# A nanobody against the YlxP-like protein of Bhargavaea

Target, the YlxP-like protein (possibly one domain of it): MIVAAECEFFLYDTHSLKEKRAILQRMLTRARQQFNVSIAETDHQDLWQRAGITLAAASSSGTVAEREIDRVLNFLMSHSGWEMTSSKKYHL

Starting nanobody, numbered sequentially along the chain: QVQLVETGGGLVQPGGSLRLSCAASGFTFSDSGMGWARQVPGKGLEWVSYINAGGRIYYQDSVKGRFTISRDNAKSTVYLQMNSLKPEDTAVYYCATFYRKGGWFDNEESWGQGTQVTVSS

Predicted starting complex, target first:
């Protein structure tokens, strides 16, 4: 069972691509360490105020996979330096 | 139905001041970030200022020290106080939000109709 999500963020407090990459590296690394997910920036890599992020979880239970996705999204949304502007969830 | 209505635009001389207001409805204002973007004639849309639900604020470098964003959650209104206005500040100013439509993971971008600001002698 695989659950995935695509989400987009607005980085309102970022003034350079280097600053954006530092924030993403920290947030994505923490997500990989704390949760059982695959996660990467998949869109807007050349824009400093936007980020497109894709994440996926696999489990023998679809409910467990979906819960892990929801926990990661809550973690990402807890960071005060950006706003989630859209998201889409997929059950595969 | 989400609505954002900007007011307070107009014609002002260089060095003058204006205060923009954006009245919001149709979503939980206190849980949403609010911002201002502008469309400069012949150029693309650019973000001017943003205030998140917790009060953290962003300003574009060109307006820092001259513009002040604030919000009044009781009135569901965001403001942009614009001081020391310059001709390059001439633009249509739009209010915008990234509100939660129905849940934690259901955010949507919404924009107002815009208000014209003209800075000219």
């Amino acid at each position: 069972m695989i659950v995935a999500a695509e989400c987009e963020f607005f980085l309102y407090d970022t003034h350079s691509l280097k600053e954006k990459r530092a924030i993403l590296q920290r947030m994505l690394t923490r997500a990989r360490q704390q949760f059982n997910v695959s996660i990467a920036e998949t869109d807007h890599q050349d824009l400093w105020q936007r980020a497109g992020i894709t994440l996926a979880a696999a489990s023998s239970s679809g409910t467990v996979a979906e819960r892990e996705i929801d926990r990661v999204l809550n973690f990402l949304m807890s960071h005060s330096g950006w706003e989630m502007t859209s998201s889409k969830k997929y059950h595969l | 139905q989400v609505q954002l209505v900007e007011t307070g635009g107009g014609l002002v001389q260089p060095g003058g001041s204006l205060r923009l207001s954006c009245a919001a409805s149709g979503f939980t204002f206190s849980d949403s970030g609010m911002g201002w973007a502008r469309q400069v004639p012949g150029k693309g849309l650019e973000w001017v200022s943003y205030i998140n639900a917790g009060g953290r604020i962003y300003y574009q470098d060109s307006v820092k020290g001259r513009f002040t964003i604030s919000r009044d959650n009781a009135k569901s209104t965001v403001y942009l106080q614009m001081n020391s206005l310059k001709p390059e500040d001439t633009a249509v100013y739009y209010c915008a939000t990234f509100y939660r439509k129905g849940g934690w993971f259901d955010n949507e971008e919404s924009w107002g109709q815009g208000t014209q600001v003209t800075v000219s002698s």

Nothing here is measured in a lab: the structures and the effect of every substitution are computed predictions.

## Aromatic positions in CDR2 and CDR3

The first mutant carries Y50F, which removes the hydroxyl from a tyrosine in the binder's CDR2. The starting design, our current lead, has no reliable placement on the target, so we cannot say what Y50 or any other binder residue touches. The mutant ranks lower. Its placement is uncertain too, leaving no contacts to explain the result.

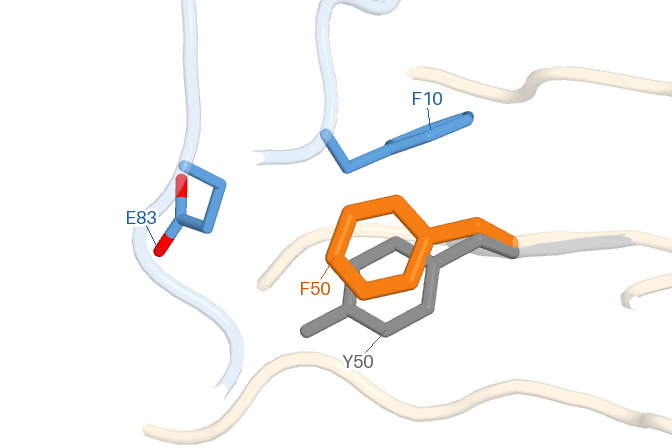
Y50F with target F10 and E83, the old binder laid onto the new pose; in close-ups the old side chain is gray, the new one orange and target residues blue. Each close-up shows one of several predicted models, with close polar atoms joined by dashes; only those that persist from model to model count as bonds in the text.

Y58R replaces another CDR2 tyrosine with a long, positively charged side chain. This is a predicted loss. Arginine can pair with an acidic residue, but without a settled binding mode we cannot tell whether one is within reach.

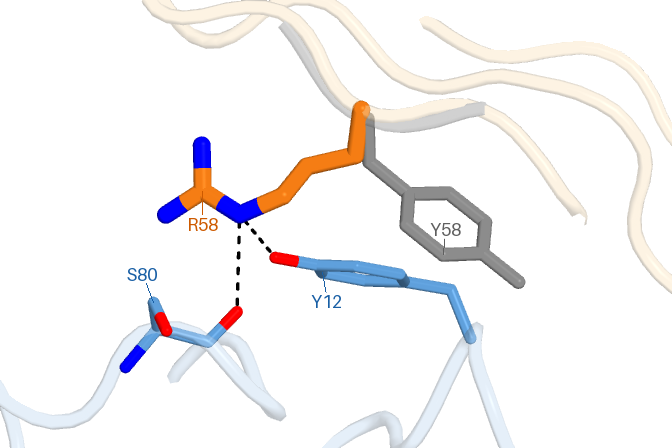
Y58R with target Y12 and S80, the old binder laid onto the new pose.

In CDR3, F105Y adds a hydroxyl to a ring while D106T removes the negative charge next door. Neither old residue has a known partner. The pair ranks worse and stays unplaced, and we cannot divide the effect between the two substitutions.

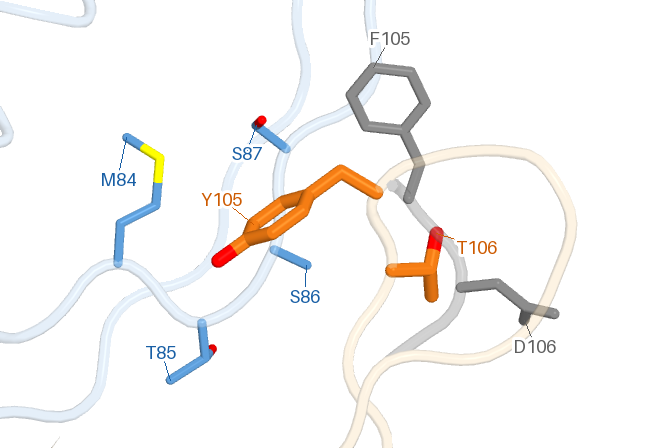
F105Y and D106T with target M84, T85, S86 and S87, the old binder laid onto the new pose.

Y50G removes the CDR2 side chain altogether and frees the backbone to move. The mutant is expected to be a weaker binder. No dependable pose emerges, so simply clearing space here does not appear to help.

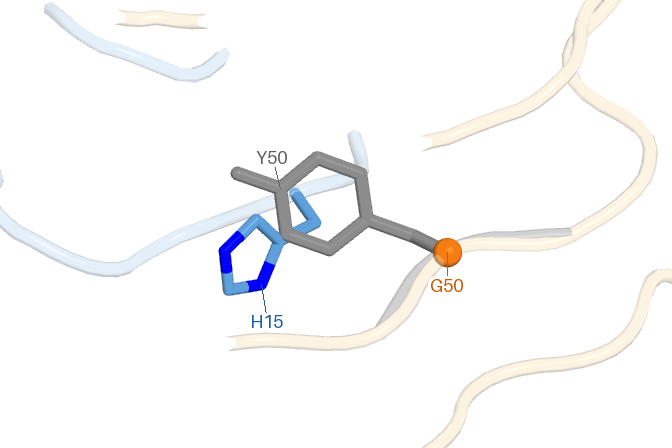
Y50G with target H15, the old binder laid onto the new pose.

F98L trades a flat ring near the start of CDR3 for a smaller, branched hydrocarbon. It ranks lower. Both residues are hydrophobic, so size or shape may matter, though no reliable contacts support that idea.

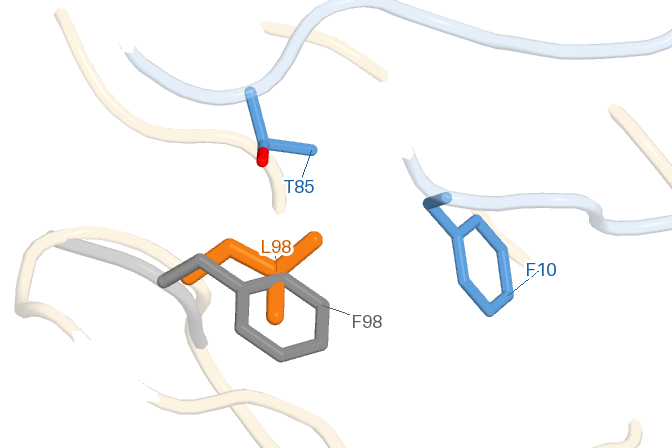
F98L with target F10 and T85, the old binder laid onto the new pose.

F105I makes a similar exchange further along CDR3, with the branch closer to the backbone. The result is a predicted loss, and the binder's position remains unresolved.

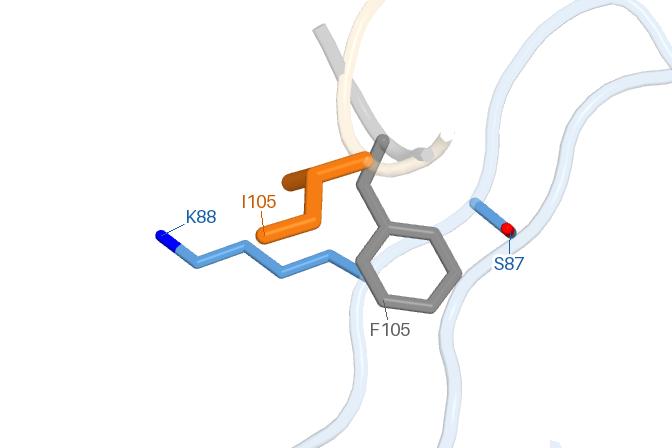
F105I with target S87 and K88, the old binder laid onto the new pose.

Y58T and F105A together replace a ring in each loop with a small residue, polar in CDR2 and nonpolar in CDR3. This mutant ranks worse. It has no trustworthy pose, and either substitution could be responsible.

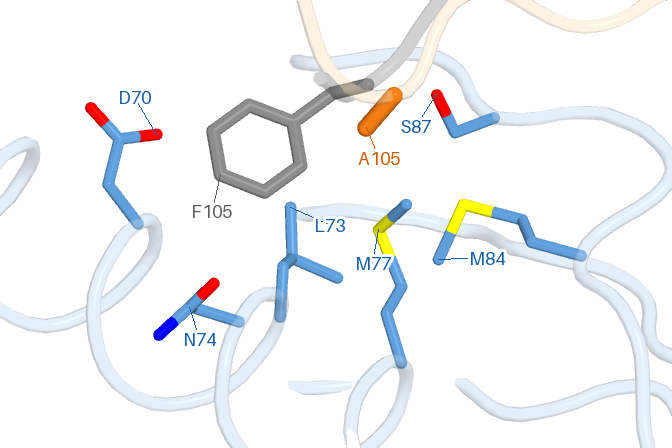
F105A with target D70, L73, N74, M77, M84 and S87.

## CDR2 tyrosines and CDR3 acidic residues

The current lead is still the starting design, with its contacts unknown. Y50R and Y59N exchange two of its CDR2 tyrosines for a charged residue and a small amide. A weaker binder is expected, and the prediction offers no definite interface from which to infer why.

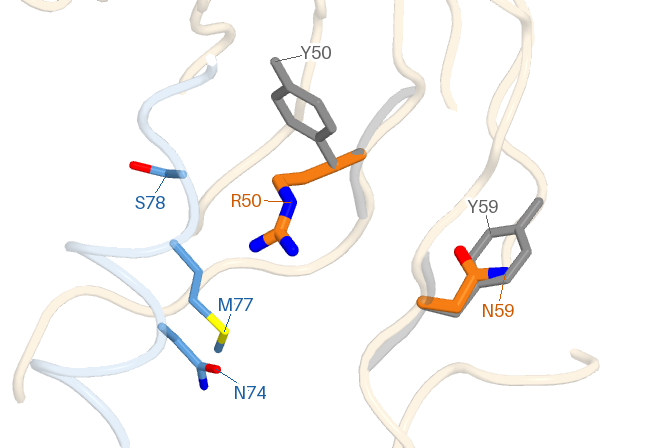
Y50R and Y59N with target N74, M77 and S78, the old binder laid onto the new pose.

Y50M puts a flexible hydrophobic chain in CDR2, and D106Y puts an aromatic ring in place of a CDR3 acid. The combination ranks lower. Extra hydrophobic surface helps only where it meets a matching patch, and this mutant finds no convincing fit.

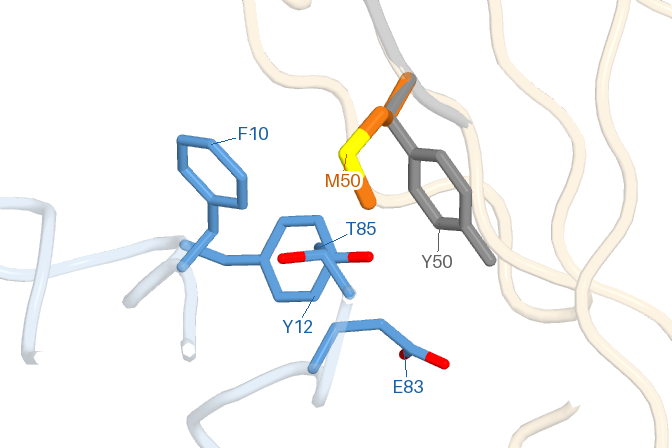
Y50M with target F10, Y12, E83 and T85, the old binder laid onto the new pose.

E108I swaps another CDR3 acid for a branched hydrophobic residue. It is a predicted loss. The pose stays uncertain, so contacts cannot account for it.

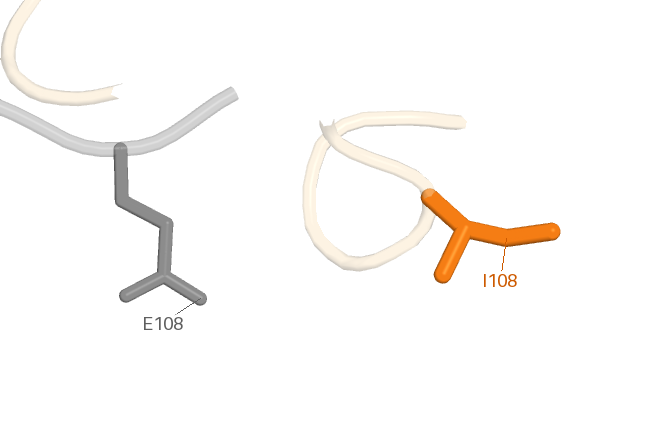
E108I, with the old binder laid onto the new pose and no target residue close enough to draw.

Y50W and Y58S enlarge one CDR2 tyrosine into a tryptophan and shrink the other to a serine. This mutant ranks far higher and becomes the current lead, with both substitutions carried forward. It also has a well-defined pose. Binder W50 lies against target F10, Y12 and E83 and hydrogen-bonds to E83. Binder S58 sits against the target loop at Y12 and D13, hydrogen-bonding to the backbone of Y12 and to D13.

Tryptophan offers a broad face for aromatic neighbors and a ring NH that can donate to an acid, a combination that none of the other residues tried at 50 has in the same shape. Serine plausibly lets CDR2 come close enough to reach the target's backbone. Because the two arrive together, neither can take the credit alone.

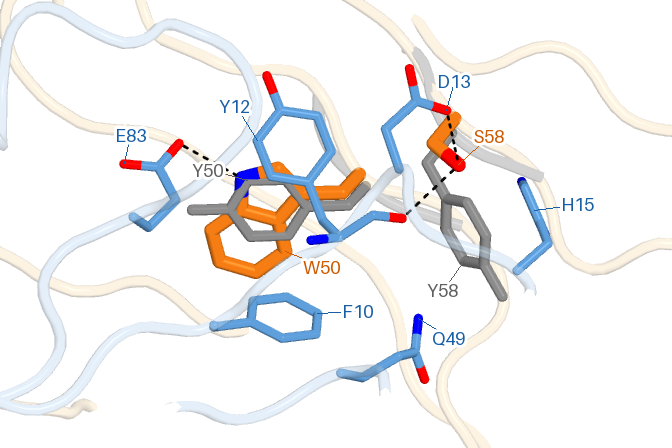
Y50W and Y58S with target F10, Y12, D13, H15, Q49 and E83.

## The middle of CDR3

W104P replaces a bulky CDR3 residue that makes no lasting contact with the target. The mutant ranks better and takes over as the current lead. P104 only grazes target M77, so direct contact does little to explain the gain. Proline restricts the backbone, and one possibility is that it steadies the loop that presents binder F105.

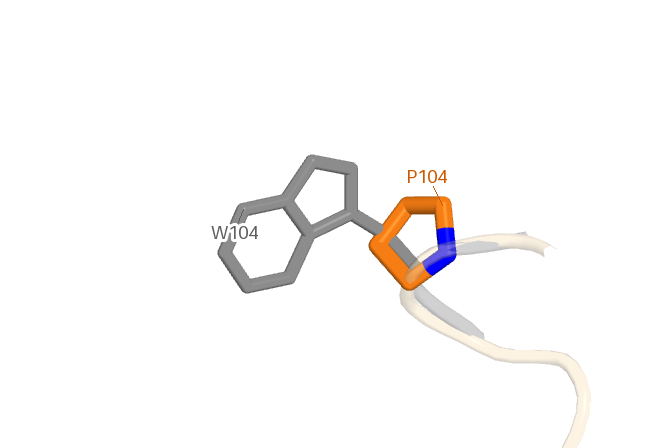
W104P, with no target residue close enough to draw.

Next comes N107I. Binder N107 rests against M84, on a target strand, and hydrogen-bonds to its backbone. The substitution is a predicted gain, and I107 joins W50, S58 and P104 in the current lead. The hydrogen bond is gone, but isoleucine packs against both M84 and T85 of the target. Wider nonpolar contact probably outweighs the lost bond: an amide must give up its bonds to water to bind, so its hydrogen bond can be worth less than it looks.

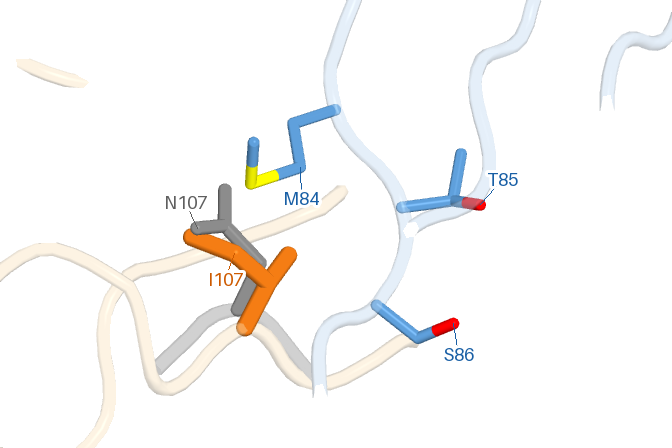
N107I with target M84, T85 and S86.

## The target's Y12–D13 loop and helix face

S58Y restores the original CDR2 tyrosine, and F105Y adds a hydroxyl in CDR3. In the current lead, S58 hydrogen-bonds to target D13 and the Y12 backbone. F105 lies across the target's helix residues D70, L73, N74 and M77, while its own backbone bonds to target S87.

The mutant ranks far worse. Y105 keeps those contacts and adds a hydrogen bond to the backbone of target D70. Y58, however, touches only target Y12 and loses the serine's hydrogen bonds, and binder R56 no longer packs against target S80. The contacts suggest that a large ring unsettles CDR2, although this pair alone cannot assign the loss.

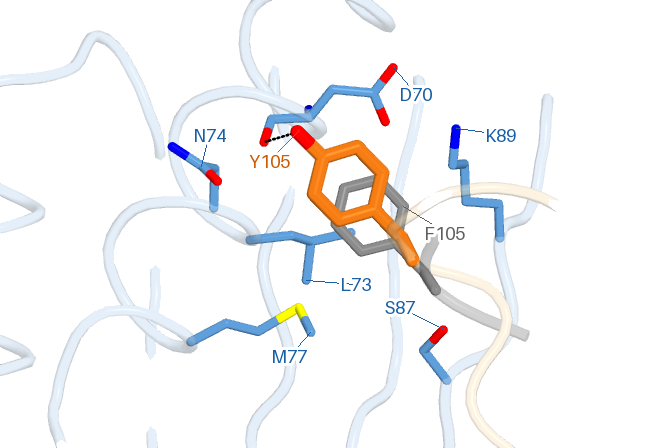
F105Y with target D70, L73, N74, M77, S87 and K89.

S58F and F105L change the same two residues, the serine bonded to the target loop and the ring on the helix, this time to purely hydrophobic side chains. The predicted loss is large. F58 touches target Y12 without hydrogen bonding. L105 keeps the backbone bond to target S87 but no longer reaches M77, and binder F98 loses contact with target F10. Both sites seem to fit less well, and their shares cannot be separated.

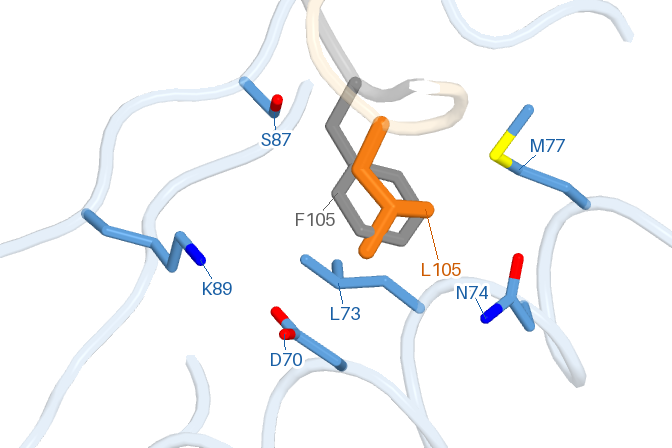
F105L with target D70, L73, N74, M77, S87 and K89.

I57V trims a carbon from a CDR2 residue that only brushes target D13. The ranking is essentially unchanged, and the current lead keeps I57. Valine makes the same faint contact, which suggests that the extra carbon contributes little to the interface.

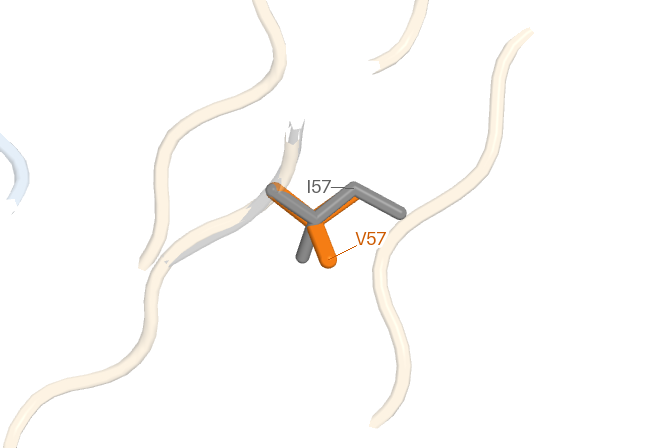
I57V, with no target residue close enough to draw.

S58P keeps the side chain compact but removes the hydroxyl and backbone NH from the residue bonded to target Y12 and D13. This mutant is expected to be a much weaker binder. P58 still packs against both target residues, but forms no hydrogen bonds with them. Binder N52 also loses its bond to the backbone of target S80, and binder R56 loses its packing there.

This single substitution shows that position 58 matters in its own right. Closeness alone is apparently not enough: serine likely supplies both the hydrogen bonds and a backbone shape that keeps its CDR2 neighbors in place.

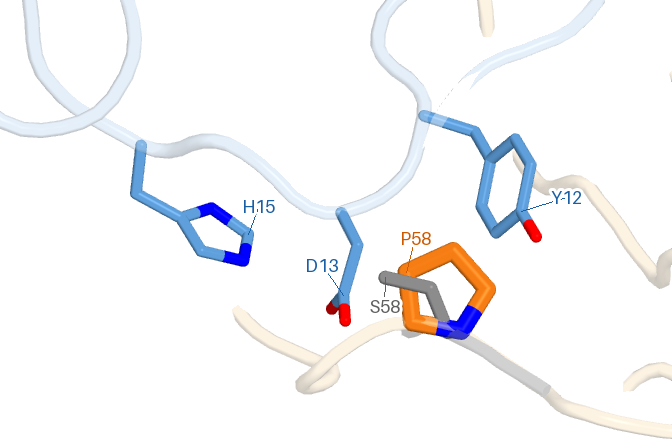
S58P with target Y12, D13 and H15.

F105Y, now on its own, adds a hydroxyl to the ring covering target D70, L73, N74 and M77. It ranks lower than the current lead. Y105 retains that packing and the backbone bond to target S87, and even gains a hydrogen bond to target N74, so the contacts do not explain the loss. Perhaps shielding the hydroxyl from water costs more than the bond repays. The drop is smaller than with S58Y included, which implies that tyrosine at 58 added to that earlier loss.

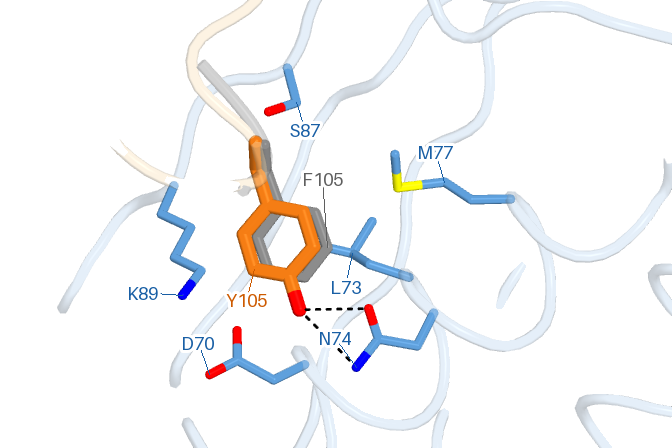
F105Y with target D70, L73, N74, M77, S87 and K89.

## The interface as a whole

The best design carries Y50W, Y58S, W104P and N107I. It ranks far above the start and has a confidently predicted interface.

Its sequence: QVQLVETGGGLVQPGGSLRLSCAASGFTFSDSGMGWARQVPGKGLEWVSWINAGGRISYQDSVKGRFTISRDNAKSTVYLQMNSLKPEDTAVYYCATFYRKGGPFDIEESWGQGTQVTVSS

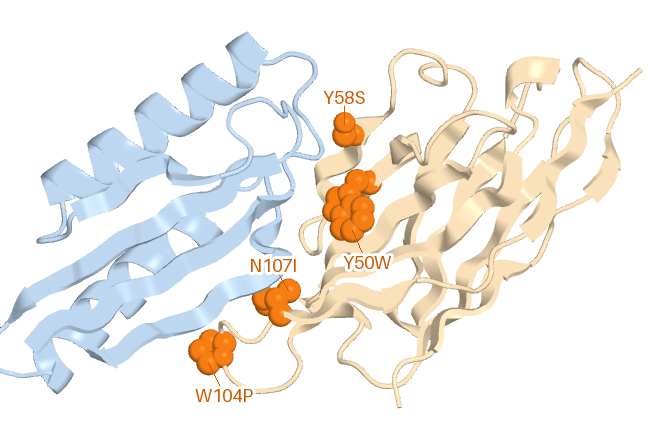
The whole final complex, with the target pale blue, the binder pale orange and the side chains that differ from the start as orange spheres.

Around target F10, Y12 and E83, the predictions favor aromatic packing together with a hydrogen-bond donor for the acid. Binder W50 provides both, though it is only tested alongside S58. Framework W47 and CDR3 F98 also rest on target F10, with F98 reaching T85.

At the target's Y12–D13 loop, they favor serine at binder position 58, small and able to hydrogen-bond. Binder N52 and R56 support it by bonding to target Y12 and D13 respectively, the latter through a salt bridge, and both also bond to target S80. Avoid proline and bulky rings at 58.

On the target's helix face, phenylalanine is the favored residue at binder position 105, and tyrosine ranks lower despite an added hydrogen bond. Against target M84 and T85, nonpolar isoleucine at 107 is preferred to asparagine. Proline at 104 is favored over tryptophan, perhaps for loop shape, while 57 accepts isoleucine or valine. Overall, the predictions favor hydrogen bonds at the target's Y12–D13 loop and E83, and well-fitted hydrophobic side chains on F10, the M84–T85 strand and the helix.